Fitting a nanobody to an HK97-gp10 family protein

A binder at this site faces helices that mix oily and aromatic side chains with charged ones, next to loops of equally mixed character. It has to shelter the oily groups from water without leaving a buried charge unpaired. The target is an HK97-gp10 family putative phage morphogenesis protein from Christensenella, possibly a single domain of it, and the binder is a nanobody. Every structure and outcome here is a computed prediction, not a measurement.

Target sequence: MRLEVGGLEDMLMSMQQMARVPTTVIDGMLNAEADVIVEAQKESGRRHGLHKTGSMLNSIKKGKAKVGGANAYIDVRPTGRNAESGSLNTEVAFVKEYGARGVPAAPFIQEANEKKADEAAEKAADVYDEWLDSLY

Starting nanobody: QVQLVESGGGLVQPGGSLRLSCAASRSLSGIYLWGWYRQAPGKERESVASHRFFRKATYADSVKGRFTISRDNAKNTVYLQMNSLKPEDTAVYYCTTGSIDDPDPSWGQGTQVTVSS

Folding the sequences together gives this model.
Amino acid sequence: MRLEVGGLEDMLMSMQQMARVPTTVIDGMLNAEADVIVEAQKESGRRHGLHKTGSMLNSIKKGKAKVGGANAYIDVRPTGRNAESGSLNTEVAFVKEYGARGVPAAPFIQEANEKKADEAAEKAADVYDEWLDSLY
Amino acid sequence: QVQLVESGGGLVQPGGSLRLSCAASRSLSGIYLWGWYRQAPGKERESVASHRFFRKATYADSVKGRFTISRDNAKNTVYLQMNSLKPEDTAVYYCTTGSIDDPDPSWGQGTQVTVSS
């Protein structure tokens, strides 16, 4: 999953305003979102009983924030190989999310993202507001 | 200091609609807040709608569901769409902005909205 700051409708104004925000603050905002989403996906996965599929849920991690390109973003995804099956944890998660022959879908990623989207955005906004307060 | 010019007010019947506009005298950078406030005669100025950068817009309970704050990026203009207007919405409406360059908010002269049956 790729997390970004701002929405599409605010893209032009957000880019103009983003130029005034230090890259360290943008990095902190992305990390705050990612921390919420990592825990949300693990919790949703546990509710779906997916903690029984080896190490897949524990492999869910945030990457490094990328702030120097056209968009600032951070990725949240399963990492490494599953200790039980030897498959990539991203493949294990894909099969669980979307289902396969004989495996019903358990969309733990979509449910987590939808459930916690507002909280993740609020945590990022808290980082931005903390920086604003430090200016005065 | 930037100047804000509100427009679009007028006289409207109950149940009617108006769209208020707020134009800045110059291009603004570092904006973290826009807001709409109103003041009826003999009352204190009250917040109507507010949009802080990176957060969802918030509305006074008395206008929630009827009023919408929005922006036209091409025109550098912020709007307040007011639907299902009631006599108690009668007031002078002001817009304001907050910028990282100027910690004190700017206010315009306001635009009169009168809802009369």
């Amino acid at each position: 999953m790729r997390l970004e700051v701002g929405g599409l409708e605010d893209m032009l104004m957000s880019m103009q305003q983003m130029a005034r925000v230090p890259t360290t603050v943008i990095d902190g905002m992305l990390n705050a979102e990612a921390d919420v989403i990592v825990e949300a996906q693990k919790e949703s996965g546990r509710r779906h009983g997916l903690h029984k599929t080896g190490s897949m849920l524990n492999s869910i991690k945030k990457g490094k924030a990328k702030v120097g390109g056209a968009n600032a973003y951070i990725d949240v995804r399963p990492t490494g190989r599953n200790a039980e099956s030897g498959s990539l944890n991203t493949e294990v998660a894909f099969v669980k999310e979307y289902g396969a022959r004989g495996v019903p879908a358990a969309p733990f990623i979509q449910e987590a993202n939808e459930k916690k989207a507002d909280e993740a955005a609020e945590k990022a906004a808290d980082v931005y507001d903390e920086w604003l307060d430090s200016l005065y | 200091q930037v100047q804000l010019v509100e427009s679009g007010g007028g006289l409207v019947q109950p149940g009617g609609s108006l769209r208020l506009s707020c134009a800045a005298s110059r291009s603004l950078s570092g904006i973290y807040l826009w807001g709409w406030y109103r003041q009826a005669p003999g009352k204190e100025r009250e917040s109507v709608a507010s949009h802080r950068f990176f957060r969802k817009a918030t509305y006074a309970d008395s206008v929630k569901g009827r009023f919408t704050i929005s922006r036209d990026n091409a025109k550098n203009t912020v709007y307040l769409q007011m639907n299902s207007l009631k006599p108690e919405d009668t007031a002078v409406y002001y817009c304001t902005t907050g910028s990282i360059d100027d910690p004190d908010p700017s206010w315009g002269q306001g635009t009169q909205v009168t809802v009369s049956s």

Numbering runs sequentially along each chain and follows no antibody scheme. Each trial edits the working design, the best nanobody so far, and is compared with it.

Trial 1. Q: What does G30P+I100F, in CDR1 and CDR3, do? A: It is predicted to bind much worse and is dropped. G30 only grazes target Q17 and R20, while I100 nestles against target R20, W131 and L135, its backbone hydrogen-bonding to Y136. The variant has no reliable pose. Proline may strain the loop or phenylalanine may crowd its neighbours, but the edits cannot be separated.

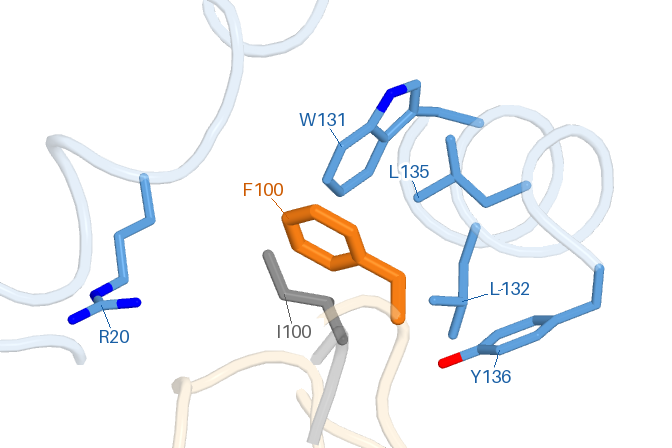
I100F near target R20, W131, L135 and Y136, with the old side chain gray, the new one orange and target residues blue. Each close-up shows one of several predicted models, with close polar atoms joined by dashes; the description keeps to bonds found in a majority of the models.

Trial 2. Q: How does D101Y in CDR3 fare? A: Predicted binding is worse, so aspartate stays. D101 forms a salt bridge with target R20. Tyrosine lies against that arginine and hydrogen-bonds to it, but a neutral ring apparently cannot make up for the lost charge pair.

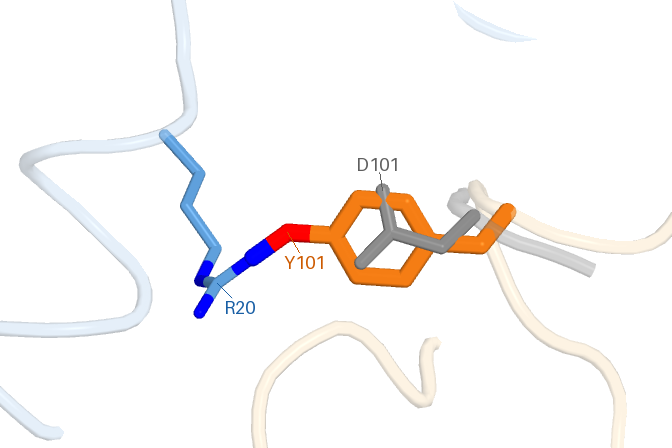
D101Y beside target R20.

Trial 3. Q: What follows from F53N in CDR2? A: The variant is predicted to bind better and becomes the working design. Phenylalanine rests against target Q17 and Y128. Asparagine keeps both contacts and adds a hydrogen bond to Y128, suggesting that a small polar side chain suits these polar-tipped neighbours.

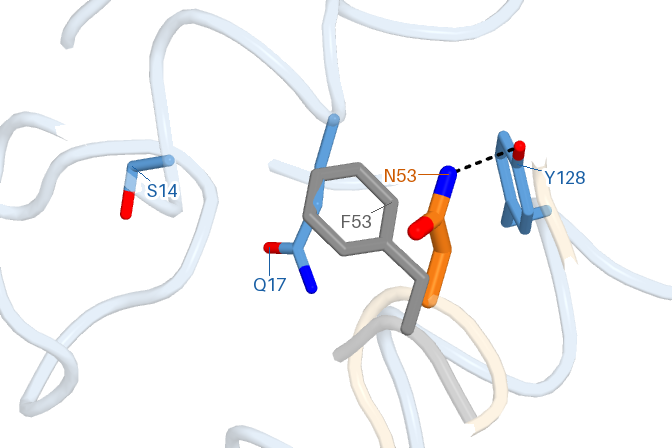
F53N with target S14, Q17 and Y128.

Trial 4. Q: What about S29D+R55Y, in CDR1 and CDR2? A: The pair is predicted to bind much worse and is discarded. S29 only brushes target Q16 and R20. R55, however, forms salt bridges with target E122, D126 and D129, rests on A125 and hydrogen-bonds to its backbone. No dependable pose emerges. Losing the positive charge is the likelier cause, though this trial does not isolate it.

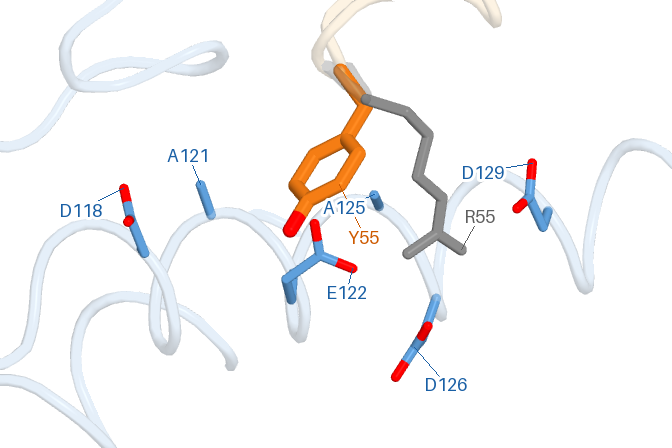
R55Y, overlaid on the earlier pose, with target E122, A125, D126 and D129.

Trial 5. Q: What happens with R55K+D101N? A: Modelled binding is much worse, and neither edit is kept. Lysine retains the charge facing the target's acidic helix but offers fewer hydrogen-bond donors, while asparagine cannot form the salt bridge to target R20. The pose becomes uncertain, perhaps because two anchors weaken together.

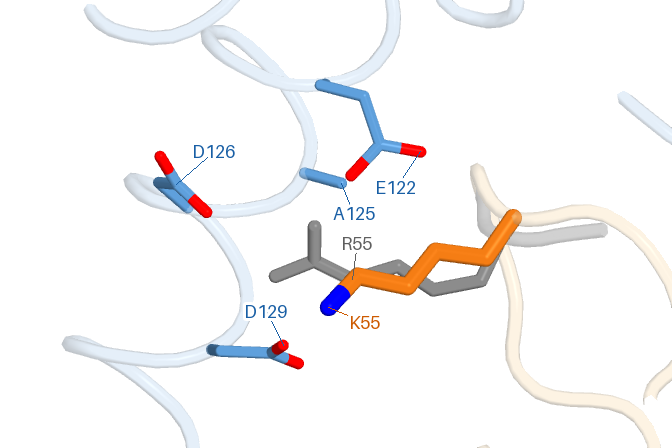
R55K, overlaid on the earlier pose, with target E122, A125, D126 and D129.

Trial 6. Q: How does CDR2 respond to R52D+R55M? A: This variant is predicted to bind much worse and is set aside. Both arginines pair with target D129, and R55 also reaches E122 and D126. The new pose cannot be trusted, plausibly because both positive charges vanish and an acid now faces an acid.

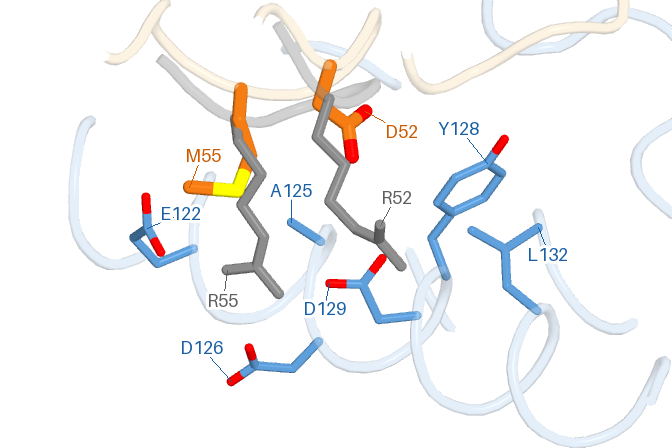
R52D+R55M, overlaid on the earlier pose, with target E122, D126 and D129.

Trial 7. Q: What does R52M+R55I do at the same positions? A: The prediction is for much worse binding, so the arginines remain. Neither hydrophobic replacement can form a salt bridge, and no reliable pose is found. No negative charge is added here, so leaving the target's acids without partners may be harmful enough.

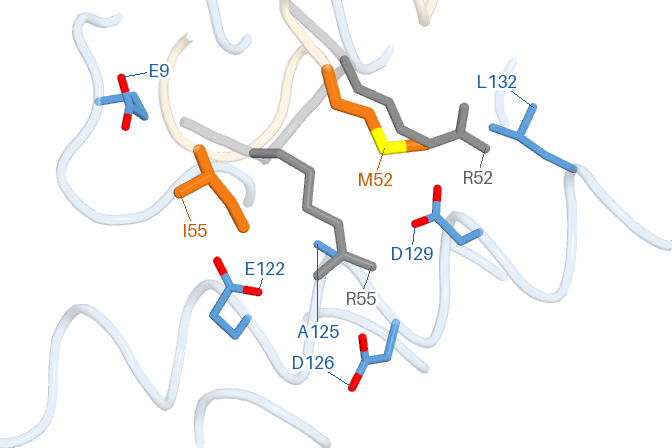
R52M+R55I, overlaid on the earlier pose, with target E122, D126 and D129.

Trial 8. Q: What is the effect of S99G in CDR3? A: It is predicted to bind much worse and is rejected. S99 hydrogen-bonds to target Y136 through its backbone, which glycine could also do, so the contacts do not explain why the variant lacks a dependable pose. Glycine may make the loop too flexible.

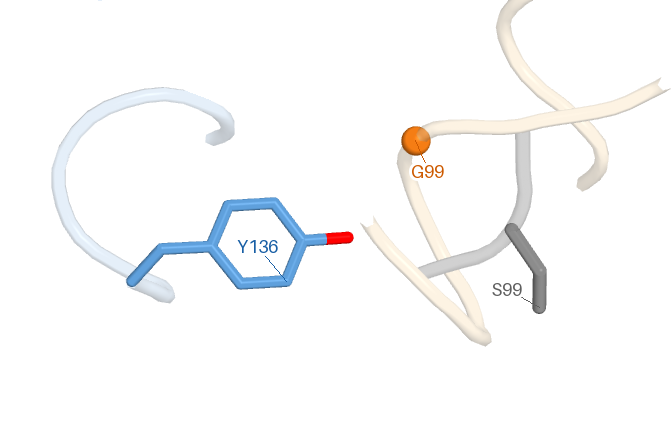
S99G, overlaid on the earlier pose, near target Y136.

Trial 9. Q: What comes of P103K in CDR3? A: Predicted binding is better, and the edit joins the working design. Proline and lysine both lie against Y136, the target's last residue, so the contacts reveal no cause. A positive charge may suit the aromatic ring or the chain's terminal carboxylate.

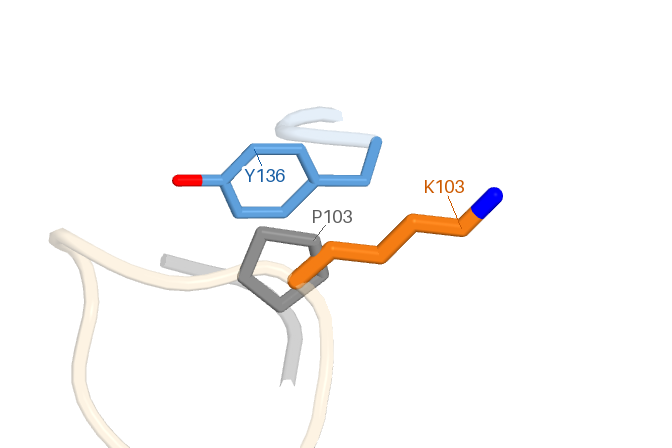
P103K beside target Y136.

Trial 10. Q: How does L28T+S99D, in CDR1 and CDR3, turn out? A: The pair is predicted to bind better, and both edits are carried forward. Neither position now holds a steady contact, and T28 merely grazes target Q17. The changes lie elsewhere: binder I31 gains a backbone hydrogen bond to Q17, binder H51 meets target M11, and binder N53 trades Q17 for target M13. The loops may settle differently, but neither edit alone can take the credit.

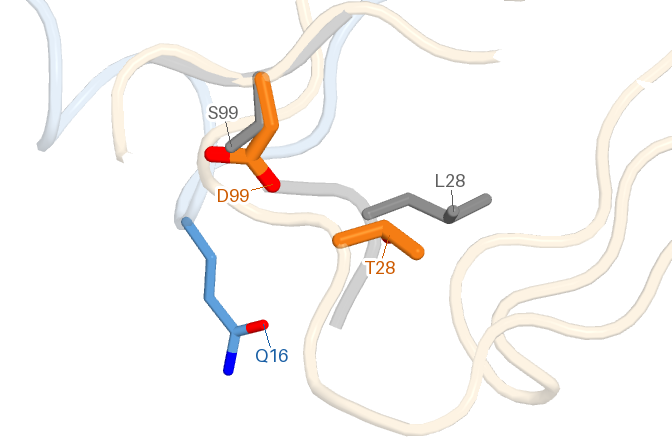
L28T+S99D with target Q16.

Trial 11. Q: What does Y32F+D102Q, in CDR1 and CDR3, change? A: Predicted binding is about the same, and the working design stands. Phenylalanine sits against target Y128 and L132 as tyrosine does, suggesting that the ring matters more than the hydroxyl. Q102 gains a backbone hydrogen bond to target Y136, and binder N73 gains one to the backbone of target L12, without net benefit.

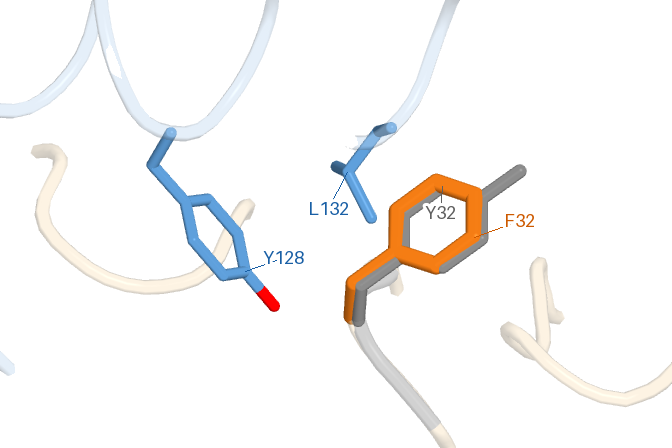
Y32F with target Y128 and L132.

Trial 12. Q: What does R55K do alone? A: It is predicted to bind worse, so arginine stays. Lysine still rests on target A125 but loses the hydrogen bond to its backbone and the salt bridges to D126 and D129. Charge alone seems insufficient, since arginine's broad guanidinium group can engage several partners at once.

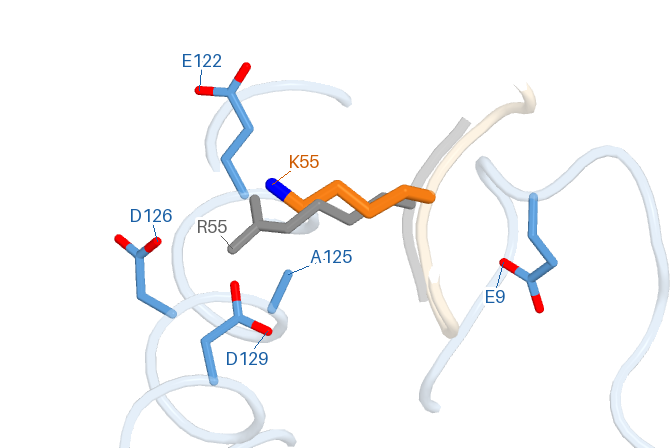
R55K with target A125, D126 and D129.

Trial 13. Q: How does G30L in CDR1 fare? A: Modelled binding is worse, and glycine is retained. Glycine skims target R20, and leucine only skims Q17 and R20. Although binder N73 gains contact with target M13, hydrogen bonds disappear from binder S29 to target R20, binder A57 to target D10, and binder D101 to target Y136. Like proline earlier, leucine may disturb a loop shape that glycine permits.

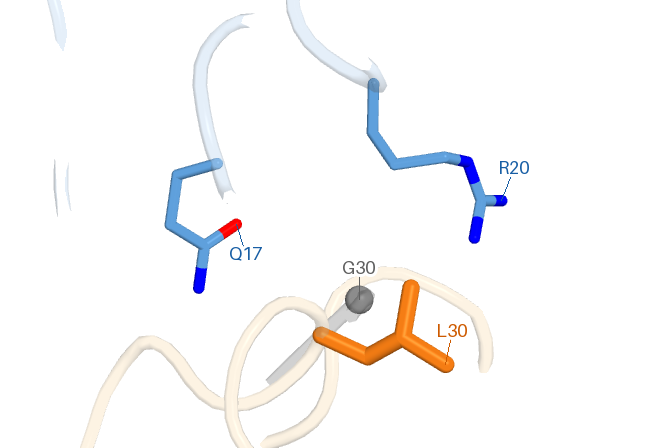
G30L near target Q17 and R20.

Trial 14. Q: What follows from D102Y in CDR3? A: The prediction hardly moves, and the edit is not adopted. Aspartate only brushes target Y136, whereas tyrosine, like glutamine before it, makes a backbone hydrogen bond there. The side chain at this position appears to matter little.

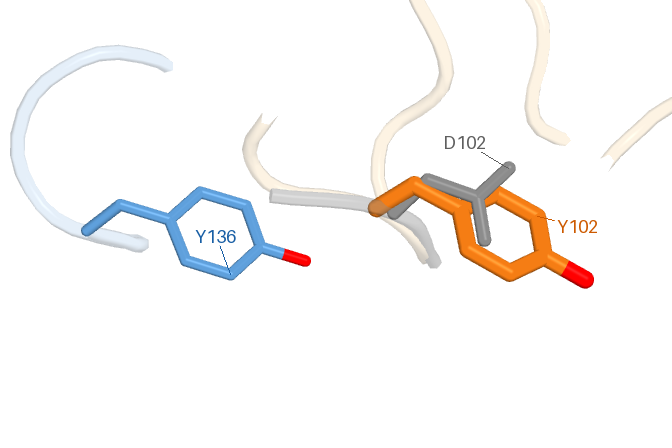
D102Y beside target Y136.

Trial 15. Q: What about S29D+I31V in CDR1? A: The pair is predicted to bind about as well, leaving the working design unchanged. D29 stays against target Q16 but lacks serine's hydrogen bond to R20, and V31 loses the backbone hydrogen bond to target Q17. Those bonds seem dispensable. That S29D is tolerated here also points toward R55Y as the trouble in trial 4.

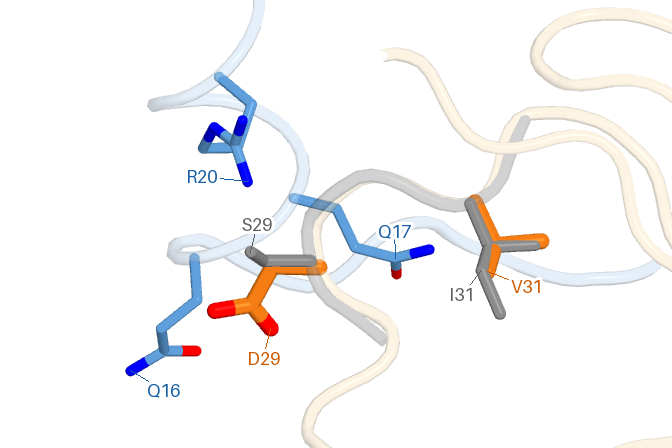
S29D+I31V with target Q16, Q17 and R20.

Trial 16. Q: What is the effect of T28P in CDR1? A: Predicted binding is essentially unchanged, and threonine stays. Both residues only graze target Q17, so this peripheral position appears to accept even a rigid proline.

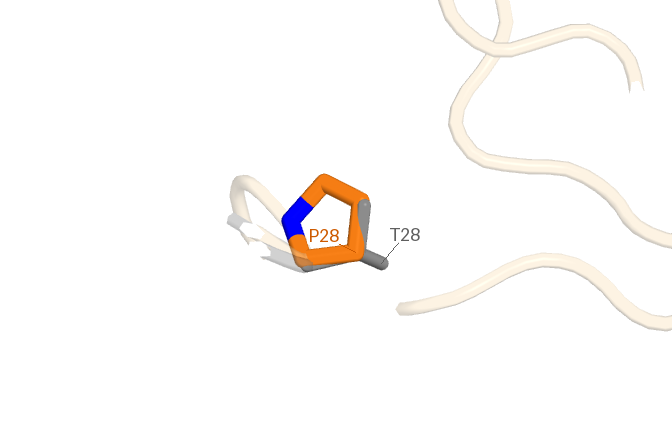
T28P, with no target residue close enough to draw.

Trial 17. Q: What happens with R52K in CDR2? A: It is predicted to bind about equally and is not taken up. Lysine preserves the salt bridge to target D129 and also lies against that residue. With only one acid to pair with, either basic side chain seems adequate.

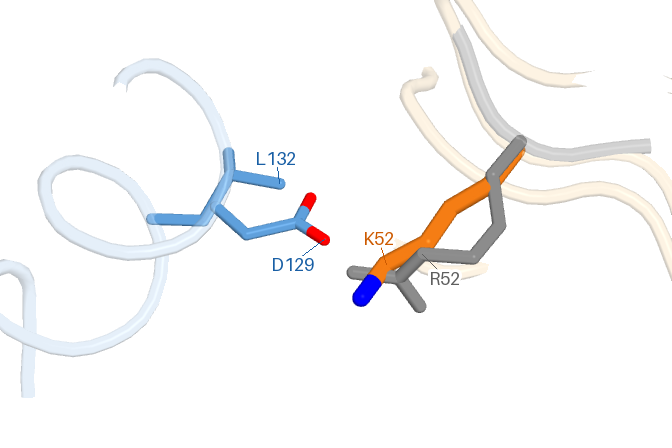
R52K with target D129 and L132.

The best design overall is the one from trial 10, carrying L28T+F53N+S99D+P103K. It is predicted to bind much better than the start, and its modelled interface is well defined.

Final nanobody: QVQLVESGGGLVQPGGSLRLSCAASRSTSGIYLWGWYRQAPGKERESVASHRNFRKATYADSVKGRFTISRDNAKNTVYLQMNSLKPEDTAVYYCTTGDIDDKDPSWGQGTQVTVSS

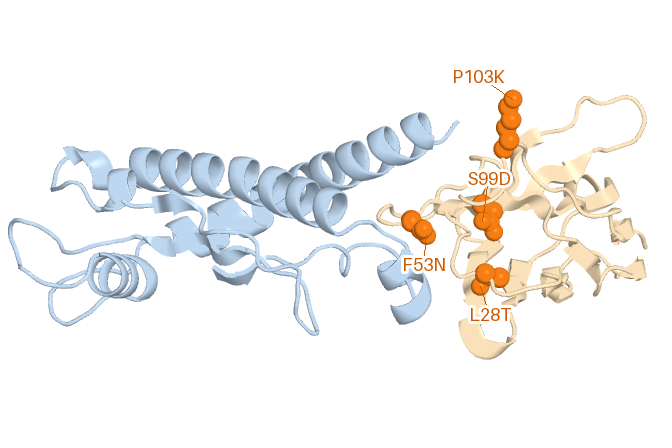
The final complex, with the target pale blue, the binder pale orange and side chains that differ from the start as orange spheres.

What does this target want from a binder? The predictions favor positive charge along its acidic helix: arginine specifically at binder position 55, facing D126 and D129, and arginine or lysine at 52. They also favor aspartate at 101 opposite target R20, asparagine over phenylalanine at 53, lysine over proline at 103, and an aromatic ring at 32 against target Y128 and L132.

In the model, binder F54 supplies a hydrophobic anchor among target V5, M13, M18, M29 and Y128, and binder I100 covers target W131 and L135. Binder K56 pairs with target D118, while binder H51, A57 and framework R71 hold the target loop from D10 to L12. None of these is tested alone.

Binder positions 28, 29, 31 and 102 tolerate some change. The predictions argue against stripping the charges at 52, 55 or 101, replacing glycine at 30 with a bulky residue, or introducing glycine at 99.